# Nanobody mutants against a blue copper protein

The target is a blue (type 1) copper domain-containing protein from Methanomicrobia.

Target sequence: MVAITLTAEGMAFDTKEITVPAGSPVEMTFENRDTGVPHNFALYRDSSAAEKFFAGEVITGPKTVTYTFTAPSGKGRFFFRCDVHPKMMTGAFVTT

Starting nanobody, numbered sequentially along the chain: QVQLQESGGGLVQAGGSLRLSCAASGSIYIINVMGWYRQAPGKEREFVATITIDGITDYADSVKGRFTISRDNAKNTVYLQMNSLKPEDTAVYYCAVFARRISNPNDWSPYWGQGTQVTVSS

Modelled complex:
Amino acid sequence: MVAITLTAEGMAFDTKEITVPAGSPVEMTFENRDTGVPHNFALYRDSSAAEKFFAGEVITGPKTVTYTFTAPSGKGRFFFRCDVHPKMMTGAFVTT
Amino acid sequence: QVQLQESGGGLVQAGGSLRLSCAASGSIYIINVMGWYRQAPGKEREFVATITIDGITDYADSVKGRFTISRDNAKNTVYLQMNSLKPEDTAVYYCAVFARRISNPNDWSPYWGQGTQVTVSS
């Protein structure tokens, strides 16, 4: 189990890149610090969002939840975003 | 403190238009994102539209093509042009800005307006 944290604050994630071993089970602590604002974390193959690997429950801040998912099995660079704010809140999910 | 002043709500018939505006004041703040959220009775507050200082926009799927967000950076004012209004657009519309004090680069916070009622009759 790979334990990571991700924070949403000011309409931004606190990192633009997450790196984990390919195929690893991930336990993500997701903290939404934006009072009254809905955010989540969702993981896709690329920016088209056509292939979804994971989409977390949308939470309205301030709130913290745990997301559990399996990282993509192949090595590569994948796309994560907030599904509520898909253009302005994005980043790369890298598997090694 | 960021102060928000919303205007432009009201009663309109389906198919009609309204333009909301929200002016943000606070000379010691930097505002990076401005936007609109709405809440109908008995429902959770939902995203409508946002715009960054650089002009990047996001829209909820339910309003895309009908609503247009814009901002005047010199006036710290955000606008929502709402066209082709439907009864399901009836809600209190809240202005939100994401701002930090000039002196504190790591303290981004949302600030909320009091809301303006939009009512769309059939």
């Amino acid at each position: 189990m790979v334990a990571i944290t991700l924070t949403a604050e000011g309409m931004a994630f606190d990192t633009k890149e997450i790196t984990v071993p390919a195929g690893s089970p991930v336990e993500m602590t997701f903290e939404n610090r934006d009072t009254g604002v809905p955010h989540n974390f969702a993981l896709y193959r690329d920016s088209s969002a056509a292939e979804k690997f994971f989409a977390g429950e949308v939470i309205t801040g301030p709130k913290t939840v745990t997301y559990t998912f399996t990282a993509p099995s192949g090595k590569g660079r994948f796309f994560f975003r907030c599904d509520v704010h898909p253009k302005m809140m994005t980043g790369a999910f890298v598997t090694t | 403190q960021v102060q928000l002043q919303e205007s432009g709500g009201g009663l309109v018939q389906a198919g009609g238009s309204l333009r909301l505006s929200c002016a943000a004041s606070g000379s010691i703040y930097i505002i990076n994102v401005m936007g609109w959220y709405r809440q109908a009775p008995g429902k959770e507050r939902e995203f409508v539209a946002t715009i960054t200082i650089d002009g990047i926009t996001d829209y909820a799927d339910s309003v895309k093509g009908r609503f247009t967000i814009s901002r005047d950076n010199a006036k710290n004012t955000v606008y929502l042009q709402m066209n082709s209004l439907k009864p399901e657009d009836t809600a209190v519309y809240y202005c939100a800005v994401f701002a930090r004090r000039i002196s504190n680069p790591n303290d981004w916070s949302p600030y909320w307006g009091q809301g303006t009622q939009v009512t769309v009759s059939s």

All structures and binding outcomes described here are predicted computationally rather than measured.

## 1. V33F+D58Y

In a word, the prediction for V33F+D58Y is worse, and by a wide margin. In the parent sequence, CDR1 residue V33 packs on target M11. D58, in CDR2, lies against target H85, P86, K87 and M88 and hydrogen-bonds to the backbone of the last two. The mutant cannot be placed confidently, and either aromatic ring could be responsible.

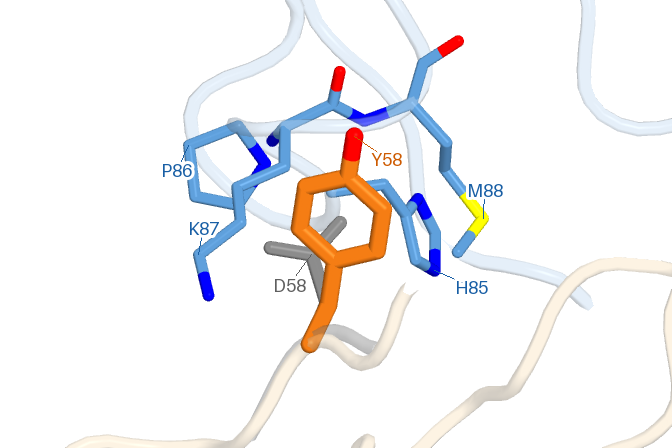
D58Y overlaid on the parent pose near target H85–M88, with the old side chain gray, the new one orange and target residues blue. Dashes in these pictures mark polar contacts in a single prediction; the text goes by what most predictions agree on, which may be fewer bonds.

## 2. V33I

The binder with V33I is expected to bind much less avidly than the parent sequence. Isoleucine keeps the branched, nonpolar character of valine and adds just one carbon, yet no reliable complex emerges. Space beside target M11 may be tight.

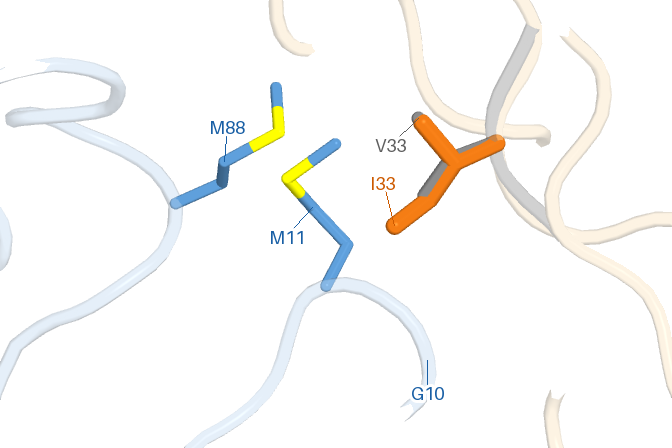
V33I overlaid on the parent pose, with target G10, M11 and M88.

## 3. D58H

D58H yields a far looser predicted binder than the parent sequence. Histidine replaces a small carboxylate, well suited to accepting hydrogen bonds from backbone amides, with a bulkier, mostly neutral ring. The pose becomes uncertain, plausibly because the ring cannot reproduce the bonds to target K87 and M88.

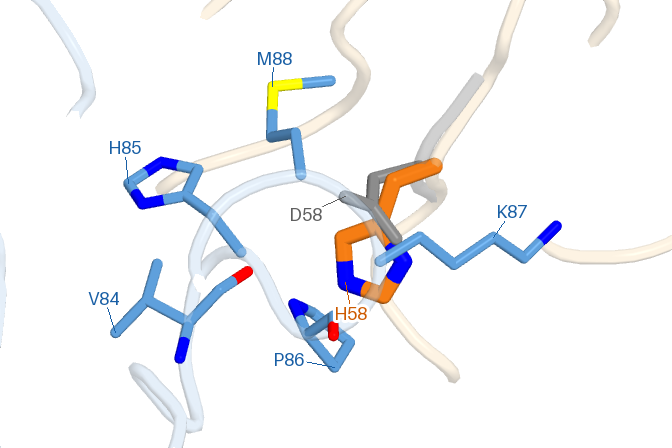
D58H overlaid on the parent pose, with target V84–M88.

## 4. P110R

Carrying P110R, the binder is severely impaired in predicted binding. CDR3 residue P110 packs on target D34, T35 and V37. Arginine could in principle pair with D34, but the mutant finds no convincing position. A long, charged side chain is probably a poor substitute for compact packing against V37.

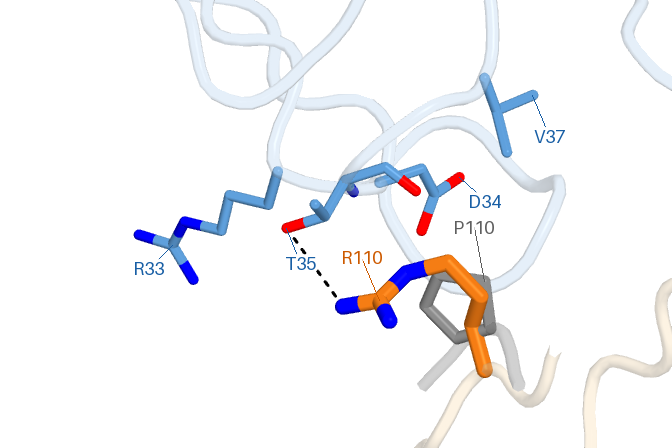
P110R, with target R33, D34, T35 and V37.

## 5. D58K+P110A

Once D58K+P110A is in the sequence, computed affinity is much lower. Lysine reverses the charge at binder position 58, next to target K87, and cannot accept hydrogen bonds as aspartate does. Alanine offers target V37 less surface than proline. No dependable pose remains, and the two effects cannot be separated.

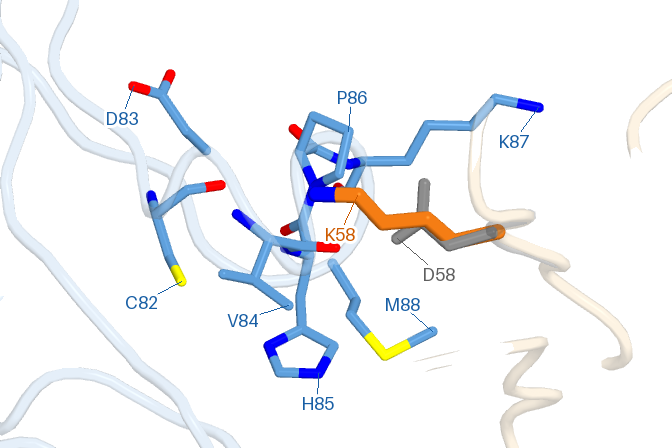
D58K overlaid on the parent pose, with target C82–M88.

## 6. F98L

With F98L, the binder is predicted to bind far less strongly. CDR3 residue F98 spans target G10, M11, D34 and V37. Leucine is also hydrophobic, but the binding mode is no longer well defined, so hydrophobicity alone appears insufficient here.

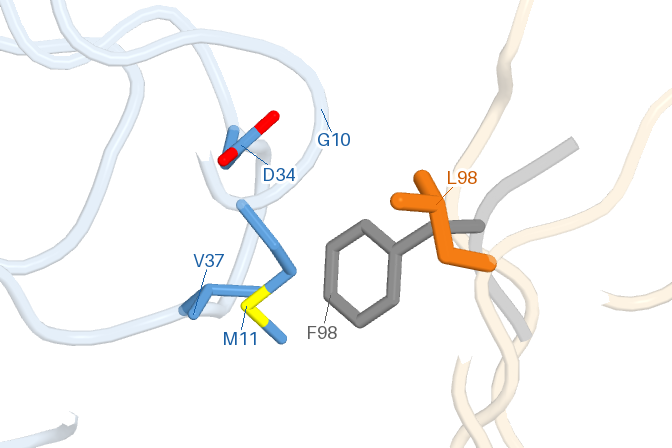
F98L, with target G10, M11, D34 and V37.

## 7. T50S+F98Y

The predicted verdict on T50S+F98Y is much worse. Serine removes a methyl group from CDR2 residue T50, which packs on target M88. Tyrosine adds a hydroxyl to the ring that rests on target M11 and V37. Lost packing or an awkwardly placed polar group might explain why this mutant has no reliable pose.

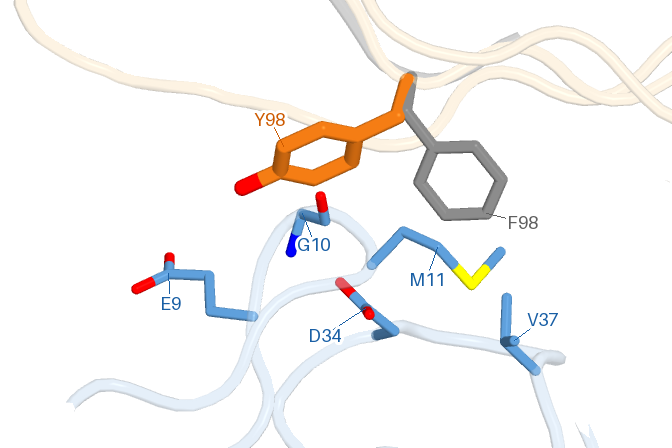
F98Y overlaid on the parent pose, with target E9, G10, M11, D34 and V37.

## 8. F98V+W108N

The binder with F98V+W108N is expected to bind more avidly than the parent sequence. V98 keeps the contacts with target G10 and M11 but no longer reaches D34 or V37. In CDR3, N108 only grazes target E9 and G10, whereas tryptophan packed on G10. Elsewhere, binder V33 gains contact with target M88, binder T50 and D58 stop packing on it, and binder Y37 loses contact with target V37.

Smaller side chains may let the surfaces settle together differently, but the contacts do not clearly explain the gain, and neither mutation can be credited alone. This mutant becomes the parent sequence.

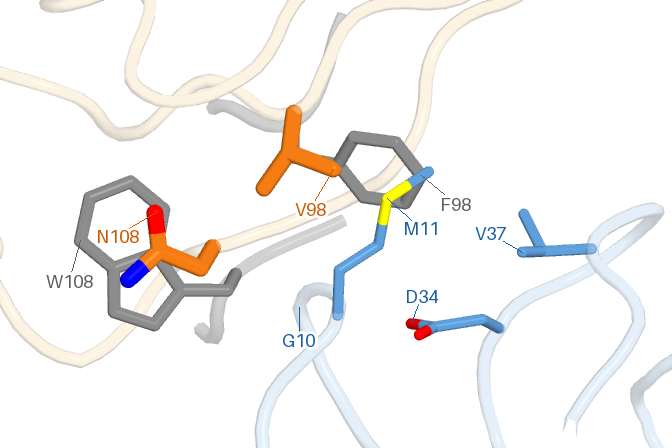
F98V+W108N, with target G10, M11, D34 and V37.

## 9. T52V+N108Y

T52V+N108Y gives a far looser binder than the new parent sequence in the prediction. CDR2 residue T52, which packs on target M88, loses its hydroxyl, while an aromatic ring returns to position 108 beside target G10. The complex is not confidently modelled, and either change could be the cause.

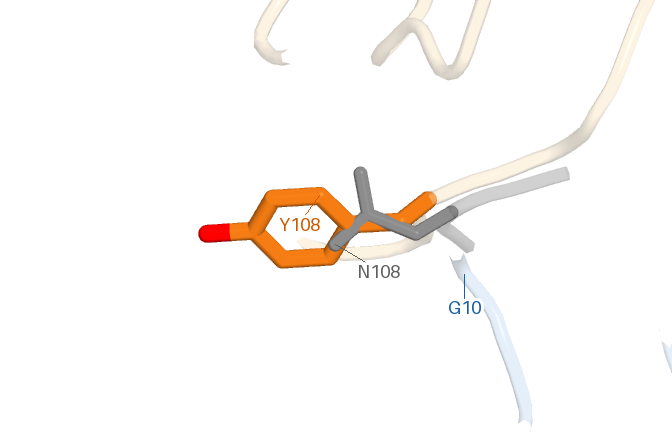
N108Y overlaid on the parent pose, with target G10.

## 10. D58S

Carrying D58S, the binder is greatly impaired in modelled binding. In the parent sequence, D58 still packs on target H85, P86 and K87 and bonds to the K87 and M88 backbone. Serine is polar but short and uncharged, and probably cannot bridge both backbone groups. Its placement on the target is unresolved.

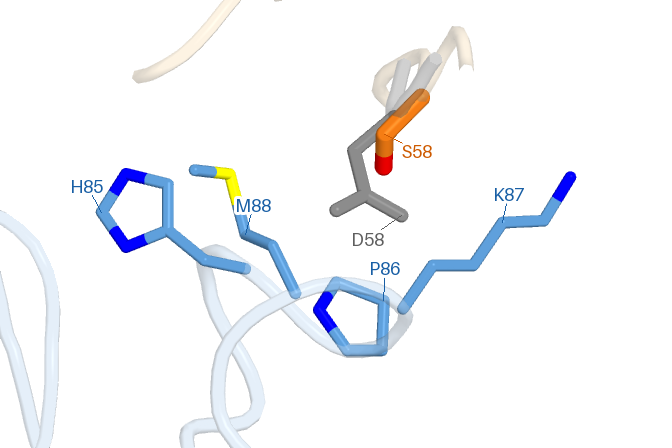
D58S, with target H85–M88.

## 11. T52V

Once T52V alone is introduced, predicted affinity is much lower and the pose is uncertain. This mutation is therefore sufficient for a loss like that of mutant 9. Valine nearly matches threonine in shape, so the hydroxyl seems to matter, perhaps for the conformation of CDR2. The packing on target M88 does not explain it.

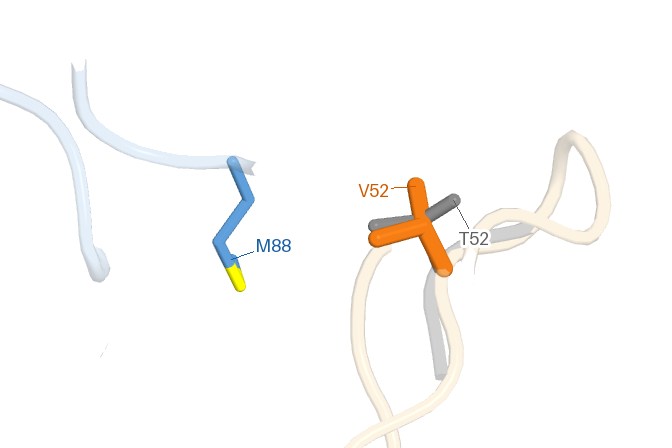
T52V overlaid on the parent pose, with target M88.

## 12. V33W

With V33W, the binder is expected to bind far less strongly. Binder V33 now touches both target M11 and M88, and tryptophan in its place gives no trustworthy complex. Together with V33I and the mutant containing V33F, this suggests that the two methionines leave little room for anything larger than valine.

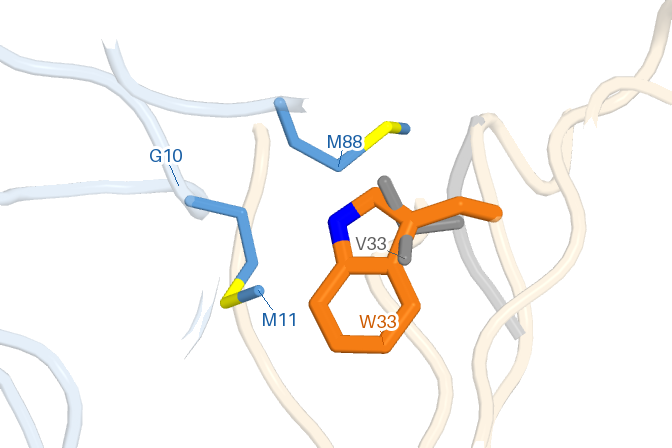
V33W, with target G10, M11 and M88.

## 13. P110G

In a word, P110G is predicted to be worse, and greatly so. Glycine removes the ring that packs on target D34 and V37 in the parent sequence, and it makes the backbone more flexible. Either effect could account for the lack of a settled pose.

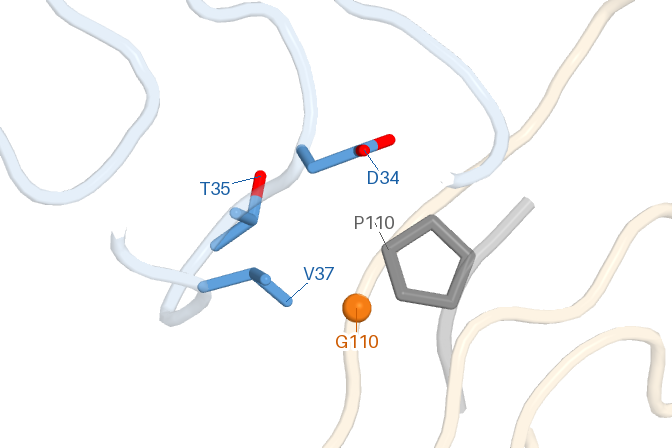
P110G, with target D34, T35 and V37.

## 14. D58E

The binder with D58E should, by prediction, bind much less avidly than the parent sequence. Glutamate still packs on target H85, P86 and K87 and bonds to the K87 backbone, but the hydrogen bond to M88 disappears. Because the charge is unchanged, the extra methylene probably misplaces the carboxylate.

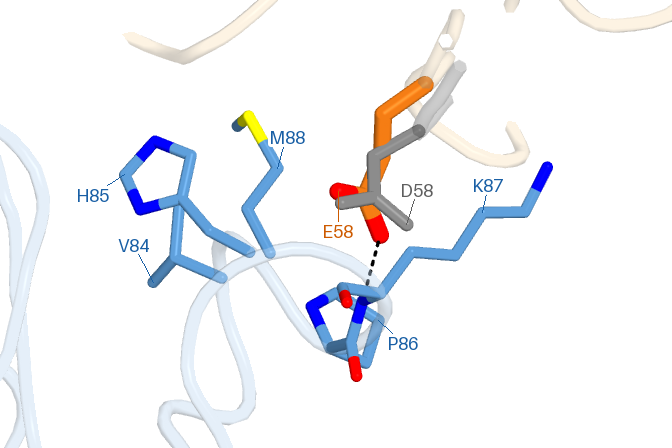
D58E, with target V84–M88.

## 15. T57Y+D58H

T57Y+D58H produces a far looser computed binder than the parent sequence, with no credible pose. CDR2 residue T57 makes a backbone hydrogen bond with target K87, which tyrosine could in principle retain. D58H was already damaging alone in mutant 3, so little can be concluded about T57Y.

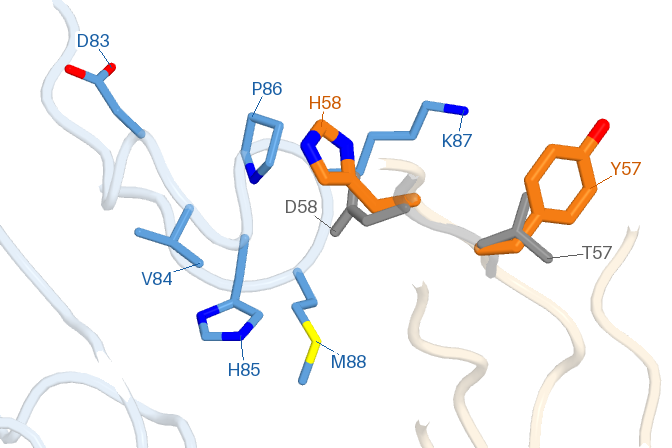
T57Y+D58H overlaid on the parent pose, with target D83–M88.

## 16. I102P

Carrying I102P, the binder is improved in predicted binding. Neither isoleucine nor proline at this CDR3 position makes a stable contact with the target. However, binder N108 gains a backbone-to-backbone hydrogen bond with target G10. Proline restricts backbone rotation and may thus favor a loop shape that presents N108 better. The mutation is carried forward.

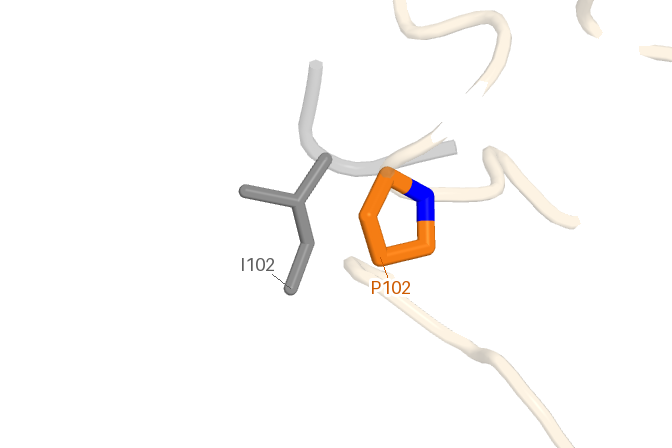
I102P, with the earlier binder overlaid on the new pose and no target residue close enough to be drawn.

## 17. P110V

Once P110V is in the sequence, predicted affinity is higher than that of the parent sequence. Valine packs on target D34 and V37 just as proline did, so the contacts alone do not explain the improvement. Unlike glycine or arginine, it preserves compact, nonpolar bulk, and its branched shape may fit somewhat better. This mutation is also retained.

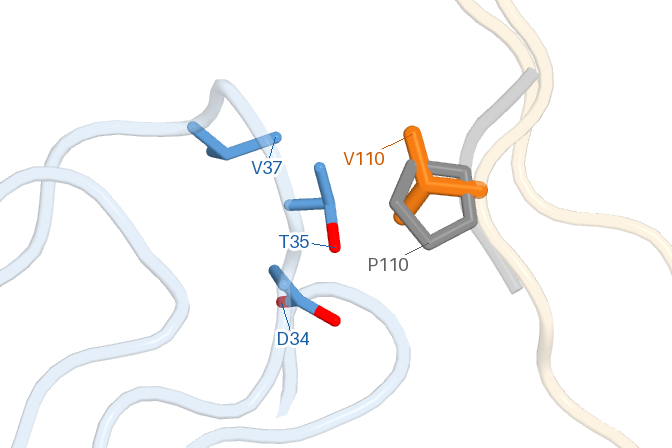
P110V, with target D34, T35 and V37.

## Final design and target preferences

The best design carries F98V+I102P+W108N+P110V. It has a confidently modelled interface and is predicted to bind far better than the starting nanobody.

Final sequence: QVQLQESGGGLVQAGGSLRLSCAASGSIYIINVMGWYRQAPGKEREFVATITIDGITDYADSVKGRFTISRDNAKNTVYLQMNSLKPEDTAVYYCAVVARRPSNPNDNSVYWGQGTQVTVSS

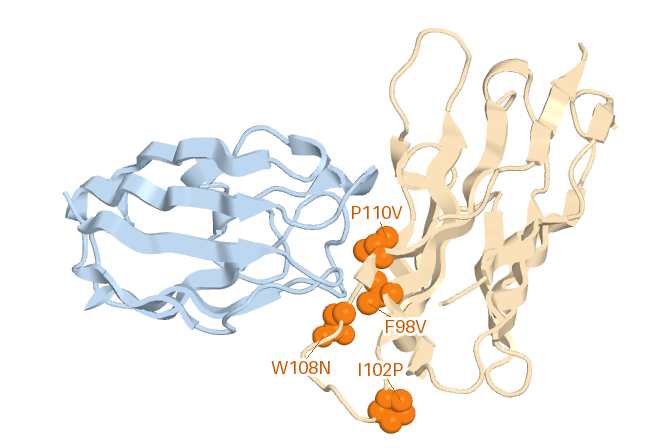
The final complex, with the target pale blue, the binder pale orange and side chains that differ from the start as orange spheres.

At the target's H85–M88 loop, the predictions favor aspartate at binder position 58, where it reaches the backbone of both K87 and M88. Every replacement tried fares much worse, including glutamate. Binder T57 adds a backbone hydrogen bond with target K87 and binder I56 packs on that residue, while position 52, against target M88, prefers threonine to valine.

On the target's nonpolar patches, the predictions favor compact, branched side chains: binder V33 against M11 and M88, V98 against G10 and M11, and V110 against D34 and V37. The benefit of V98 is seen only together with N108. Proline at binder position 102 appears to help indirectly, through the shape of CDR3.

Three framework aromatics, none of them mutated, complete the interface. Binder Y37 packs on target M11, V37 and P38 and hydrogen-bonds to H85. Binder F47 covers target V84 and H85, and binder W112 packs on target G36 and V37 while bonding to the T35 backbone.

The predictions argue against enlarging binder residue 33, replacing D58, removing the hydroxyl at 52, substituting leucine for phenylalanine at 98, or placing glycine or arginine at 110. Even conservative mutations can be costly on this surface, which seems to demand a close match in side-chain length and shape.